Reshaping an antibody against a bacterial DUF302 protein

The starting design is an antibody Fv, a heavy and a light variable domain, set against a mostly helical face of a bacterial DUF302 domain-containing protein. Every structure here is a prediction, and every verdict on binding is computed from those structures rather than measured.

Target sequence: MSQFTFAVTSPEGFDATVARVTEALKDEGFGVLTTIDVAATLKAKLGLERSPYIILGACNPQFAHQALEAEPDIGALLPCNVVVREEAEGKVGVLFMDPAAVLGMVANPDVERLGNEVAAKLRRVAEALSA

Starting design: VH: EVQLQQSGPELVQPGASVKISCKTSGYSSTNLLIHWVKQSHGKSLEWIGGISTVNDKTSYKQSFKDKATLTVDKSSSTAYMELNSLTSEDSAVYYCATHQFVYWGQGTLVTVSA VL: DILLTQSPAILSVSPGERVSFSCRASQSVDIVLHWFQQRINGSPRLLIEYAKTLASGIPSRFSGSGSGTDFTLTINSVESEDIADYYCQQLKDYPYTFGSGTKLEIK

Numbering runs sequentially along each chain, not by an antibody scheme. Binder residues are marked heavy or light, and unmarked residues belong to the target.

The heavy chain covers the loop around Ala107 and the start of the next helix, where heavy His35, heavy His99 and light Tyr96 hydrogen bond to Glu112. The light chain follows that helix past Asn116 and Ala120, with salt bridges from light Asp30 to Arg124, light Glu49 to Arg123 and light Lys52 to Glu127. Each mutant is compared with the parent, the best design up to that point.

What do heavy Ser52Asp and heavy Asn55Asp do together? Computed binding goes down sharply. In CDR-H2, heavy Ser52 hydrogen bonds to the Ala107 backbone, while heavy Asn55 only grazes that residue. The mutant cannot be placed with confidence, so its contacts are unknown, but added negative charge plausibly suits this uncharged loop poorly.

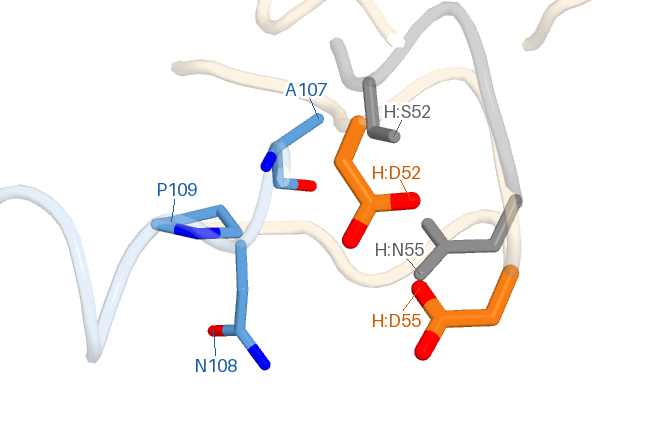
Heavy Ser52Asp and Asn55Asp near Ala107, Asn108 and Pro109, with old side chains gray, new ones orange and target residues blue. Here and below, any dashes link polar atoms that lie close in one sampled model; the text goes by what most predictions agree on, which may be fewer bonds.

How about light Tyr50Phe, in CDR-L2? Predicted affinity is higher. The tyrosine lies against Ala119, Ala120 and Arg123, whereas phenylalanine reaches Ala100 and Asn116 as well as Ala119 and Arg123. Shedding the hydroxyl seems to let the ring settle into this alanine-rich patch, even though light Glu49 loses its salt bridge. This mutant becomes the parent.

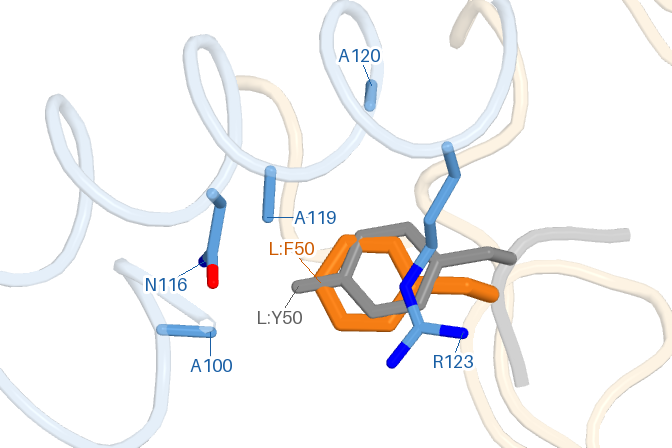
Light Tyr50Phe with Ala100, Asn116, Ala119, Ala120 and Arg123.

What if heavy Val102Ala is paired with light Phe50Tyr? Computed binding goes down. Heavy 102, in CDR-H3, has no lasting target contact in either form. The restored tyrosine lets go of Ala100 and Asn116 as the light Glu49 salt bridge returns. That fits a preference for phenylalanine, though the alanine may contribute.

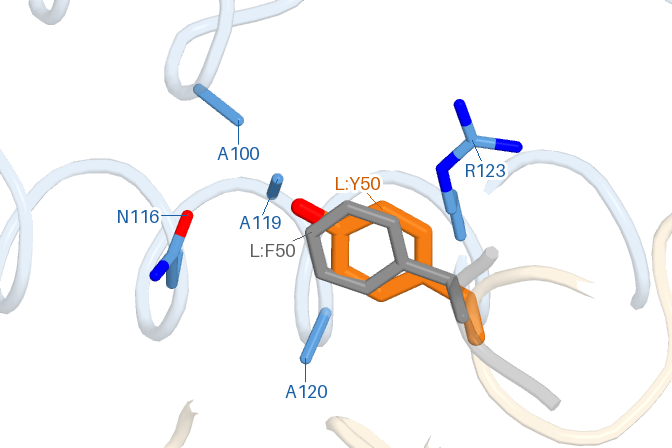
Light Phe50Tyr beside Ala100, Asn116, Ala119, Ala120 and Arg123.

Where do heavy Ser52Trp and light Thr53Val lead? To higher predicted affinity. Serine hydrogen bonds only to Ala107, but tryptophan bonds to the backbone of Gly104 and Val106 and lies across Val106 through Pro109 and Glu112. In CDR-L2, valine trades threonine's hydrogen bond to Arg123 for nonpolar contact with it. Elsewhere, light Asp93 gains a salt bridge to Arg113 and heavy His35 releases Glu112. The broad indole ring is a tempting explanation, but the replacements cannot be separated here. Both carry forward.

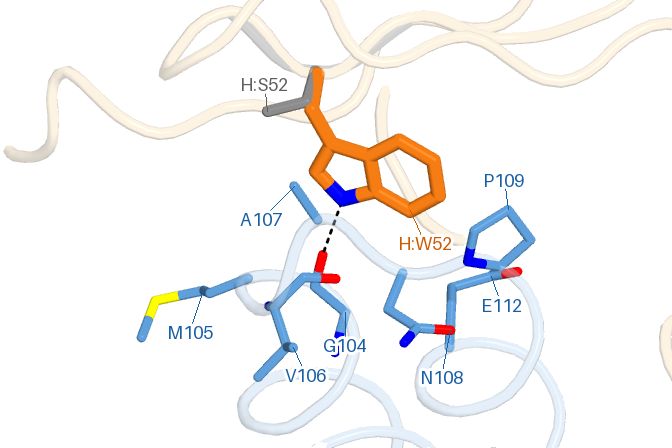
Heavy Ser52Trp along Gly104 to Pro109 and Glu112, with the old binder laid onto the new pose.

What happens with light Tyr94Asn, in CDR-L3? Computed binding holds about level, and the parent stays. Tyrosine rests on Pro109 and hydrogen bonds to its backbone and to Glu112, while asparagine keeps no steady hold on the target. Those contacts apparently matter less than they look.

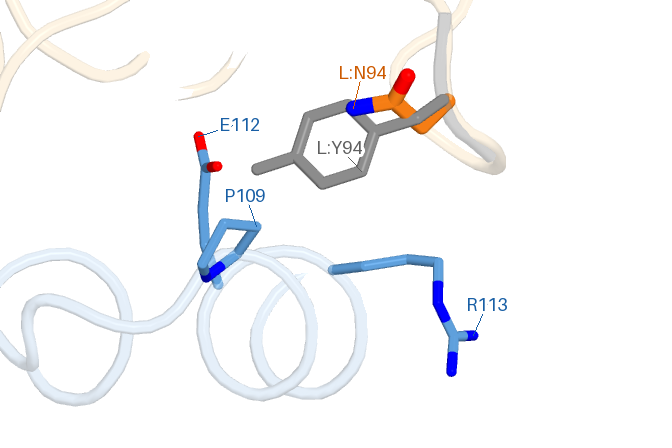
Light Tyr94Asn near Pro109, Glu112 and Arg113.

And heavy Trp52Tyr with light Val32Gln? Predicted affinity is much lower. Tyrosine still covers Ala107 through Pro109, but loses tryptophan's backbone hydrogen bonds and its contact with Val106 and Glu112. In CDR-L1, glutamine keeps valine's contact with Asn116 and adds Ala120. An aromatic ring alone may not be enough at heavy 52, or the polar glutamine may sit badly against the helix.

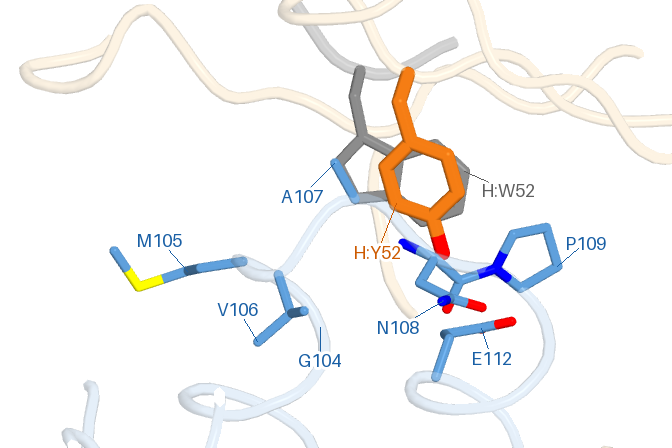
Heavy Trp52Tyr against Gly104 to Pro109 and Glu112.

How do heavy Trp52Ser and heavy Asn55Ser fare? Computed binding goes down. Heavy 55 merely brushes Ala107 either way, while the footprint of heavy 52 shrinks to Ala107 alone. Heavy His35 and His99 regain hydrogen bonds to Glu112, but these do not seem to make up for the missing ring.

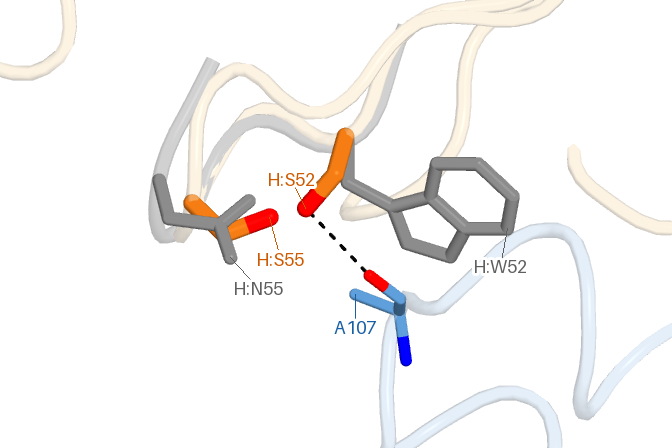
Heavy Trp52Ser and Asn55Ser beside Ala107, with the old binder laid onto the new pose.

What comes of heavy Tyr103Trp plus light Ile31Val? The pair has lower predicted affinity. Heavy 103, in CDR-H3, stays clear of the target, and light 31, in CDR-L1, touches Ala120 with either side chain. Heavy His99 slips off Glu112, but otherwise the contacts offer little explanation.

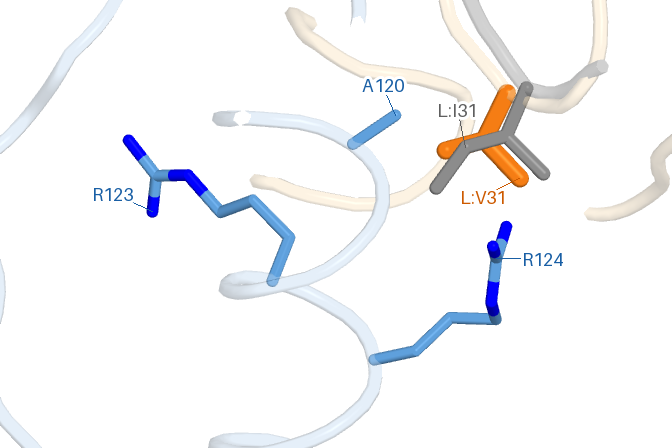
Light Ile31Val near Ala120, Arg123 and Arg124.

What does light Tyr94Phe do alone? It leaves predicted affinity essentially unchanged and is not kept. Phenylalanine stays on Pro109 and picks up Arg113, but gives up the hydrogen bonds to Pro109 and Glu112. As with asparagine, those bonds look dispensable in this parent.

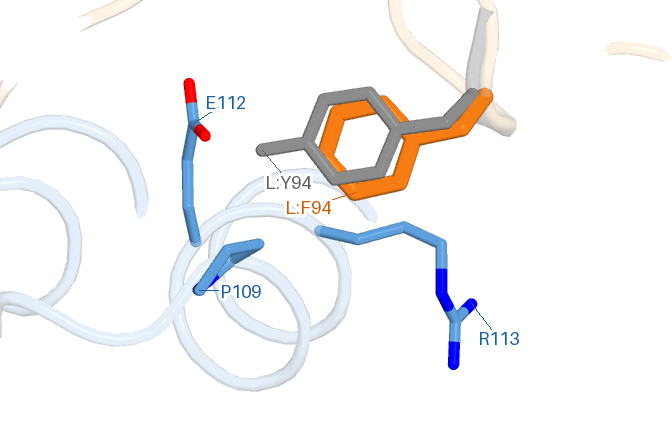
Light Tyr94Phe with Pro109, Glu112 and Arg113.

Suppose light Tyr94Phe comes with heavy His99Tyr? Now computed binding goes down. In CDR-H3, histidine hydrogen bonds to the Ala100 backbone and nestles against Ala100, Gly104 and Glu112. Tyrosine leaves all this to touch Gln3, and neighboring heavy Gln100 loses its bond to Asn116. Since the light replacement behaves as before and is neutral alone, heavy Tyr99 is the likely cause, perhaps because it is too long for the space.

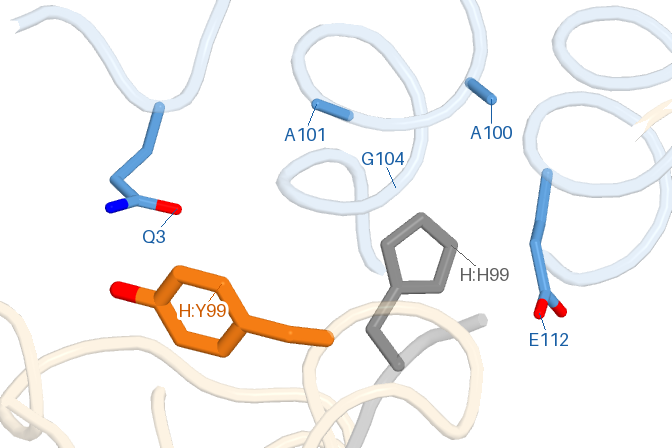
Heavy His99Tyr among Gln3, Ala100, Ala101, Gly104 and Glu112.

What about heavy Leu33Arg with light Leu91Arg? Computed binding goes up. In CDR-H1, leucine simply leans on Glu112, whereas arginine forms a salt bridge with it. Light 91, in CDR-L3, keeps its backbone hydrogen bond to Asn116. Heavy His99 shifts from Glu112 toward Ala101, and heavy Trp52 gains Met105. Pairing a positive charge with the glutamate is a plausible reason, though neither arginine is tested alone. Both join the parent.

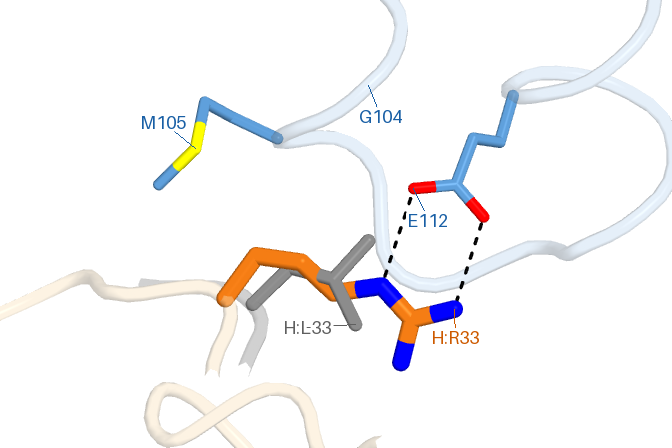
Heavy Leu33Arg with Gly104, Met105 and Glu112.

How does the design respond to light Phe50Leu and light Val53Ile? Its predicted affinity is lower. Isoleucine meets Arg123 just as valine does, but leucine retains only Arg123, abandoning Ala100, Ala119 and Ala120. This suggests that the patch needs the flat reach of a ring as well as nonpolar character.

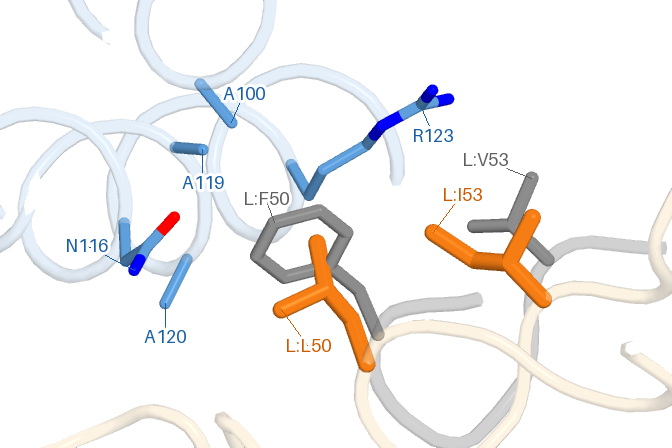
Light Phe50Leu and Val53Ile near Ala100, Asn116, Ala119, Ala120 and Arg123.

What follows from heavy Trp52Gly and heavy Gln100Arg? Down goes computed binding. Arginine in CDR-H3 rests on Ala100 and Ala101 as glutamine does, while glycine hardly reaches Ala107. Heavy Asn55 picks up backbone hydrogen bonds to Val106 and Ala107, and heavy Lys57 finds Glu71, which may cushion the loss of the tryptophan.

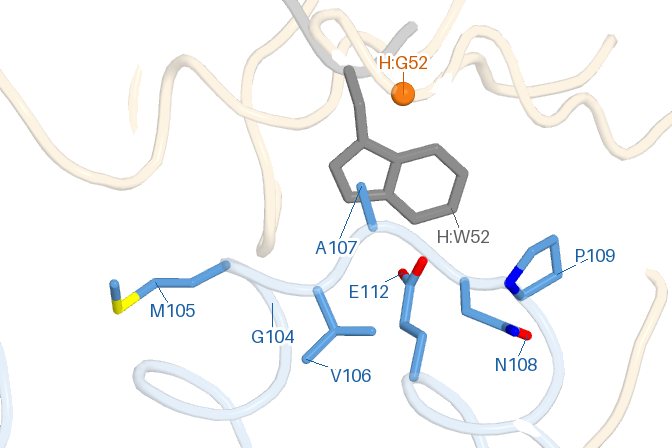
Heavy Trp52Gly along Gly104 to Pro109 and Glu112.

And if heavy Trp52Ser is combined with light Tyr94Ser? Predicted affinity is far lower. Heavy Ser52 touches only Ala107, and light Ser94 loses Pro109 and Glu112. Light 94 tolerates change in an earlier parent with heavy Trp52 present, so removing both rings around Pro109 may be especially costly, though this mutant cannot prove it.

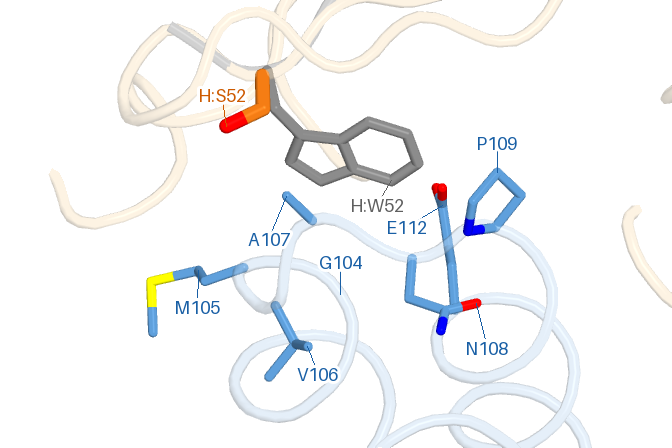
Heavy Trp52Ser beside Gly104 to Pro109 and Glu112.

What is the effect of light Phe50Lys with light Arg91Asn? Computed binding goes down steeply. Lysine keeps Ala119 and Ala120 but loses Ala100 and Arg123, and light 91 retains its backbone bond to Asn116. Heavy His99 and Gln100 both release Ala101, and salt bridges from light Glu49 and Asp93 bring no rescue. A positive charge on a nonpolar patch beside Arg123 is probably unwelcome, but losing light Arg91 may matter too.

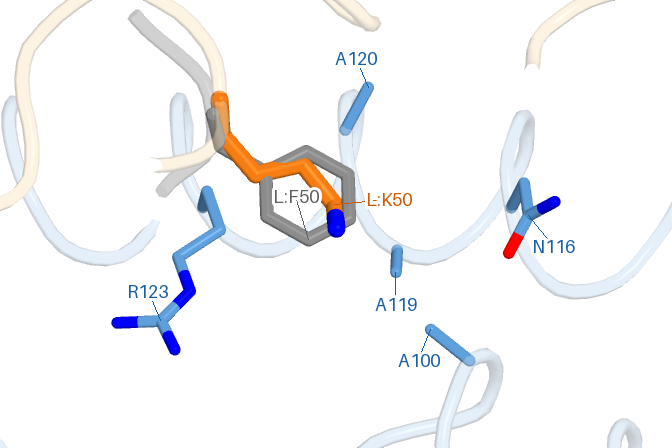
Light Phe50Lys with Ala100, Asn116, Ala119, Ala120 and Arg123.

What does heavy Tyr27Asn do? Predicted affinity stays about the same. Neither side chain at this CDR-H1 position makes lasting contact with the target, which probably explains the indifference, and the parent stands.

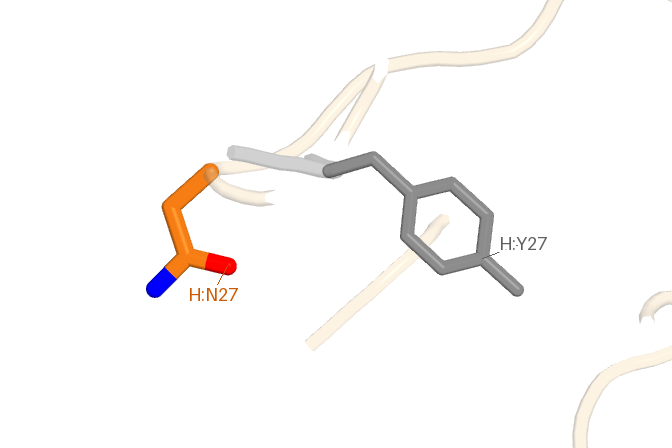
Heavy Tyr27Asn, with no target residue close enough to draw.

The best design overall carries heavy Leu33Arg and Ser52Trp with light Tyr50Phe, Thr53Val and Leu91Arg. Its predicted affinity is far higher than that of the start, and its interface is modelled with confidence.

Final design: VH: EVQLQQSGPELVQPGASVKISCKTSGYSSTNLRIHWVKQSHGKSLEWIGGIWTVNDKTSYKQSFKDKATLTVDKSSSTAYMELNSLTSEDSAVYYCATHQFVYWGQGTLVTVSA VL: DILLTQSPAILSVSPGERVSFSCRASQSVDIVLHWFQQRINGSPRLLIEFAKVLASGIPSRFSGSGSGTDFTLTINSVESEDIADYYCQQRKDYPYTFGSGTKLEIK

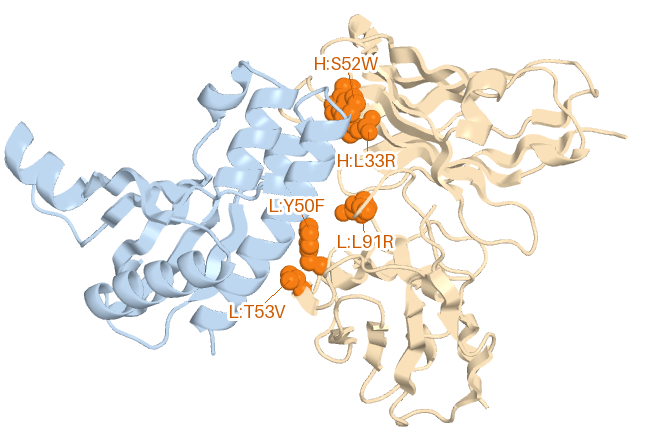
The final complex, with the target pale blue, the binder pale orange and side chains that differ from the start as orange spheres.

So what does this target want from a binder? The predictions favor tryptophan at heavy 52, spanning the Gly104 to Pro109 stretch and hydrogen bonding to its backbone, and phenylalanine at light 50, over Ala100, Ala119, Ala120 and Arg123. Between them they favor a compact histidine at heavy 99 and an arginine at heavy 33 to pair with Glu112. Light Val53 and Arg91 accompany computed gains, but their own contributions are unresolved. The salt bridges from light Asp30 and Lys52 remain in the final design, their importance untested.

The predictions argue against smaller residues at heavy 52, paired aspartates at heavy 52 and 55, tyrosine at heavy 99, and a hydroxyl, leucine or lysine at light 50, although most of that evidence comes from double replacements. Heavy 27 appears free to vary, and so does light 94, at least with heavy Trp52 in place.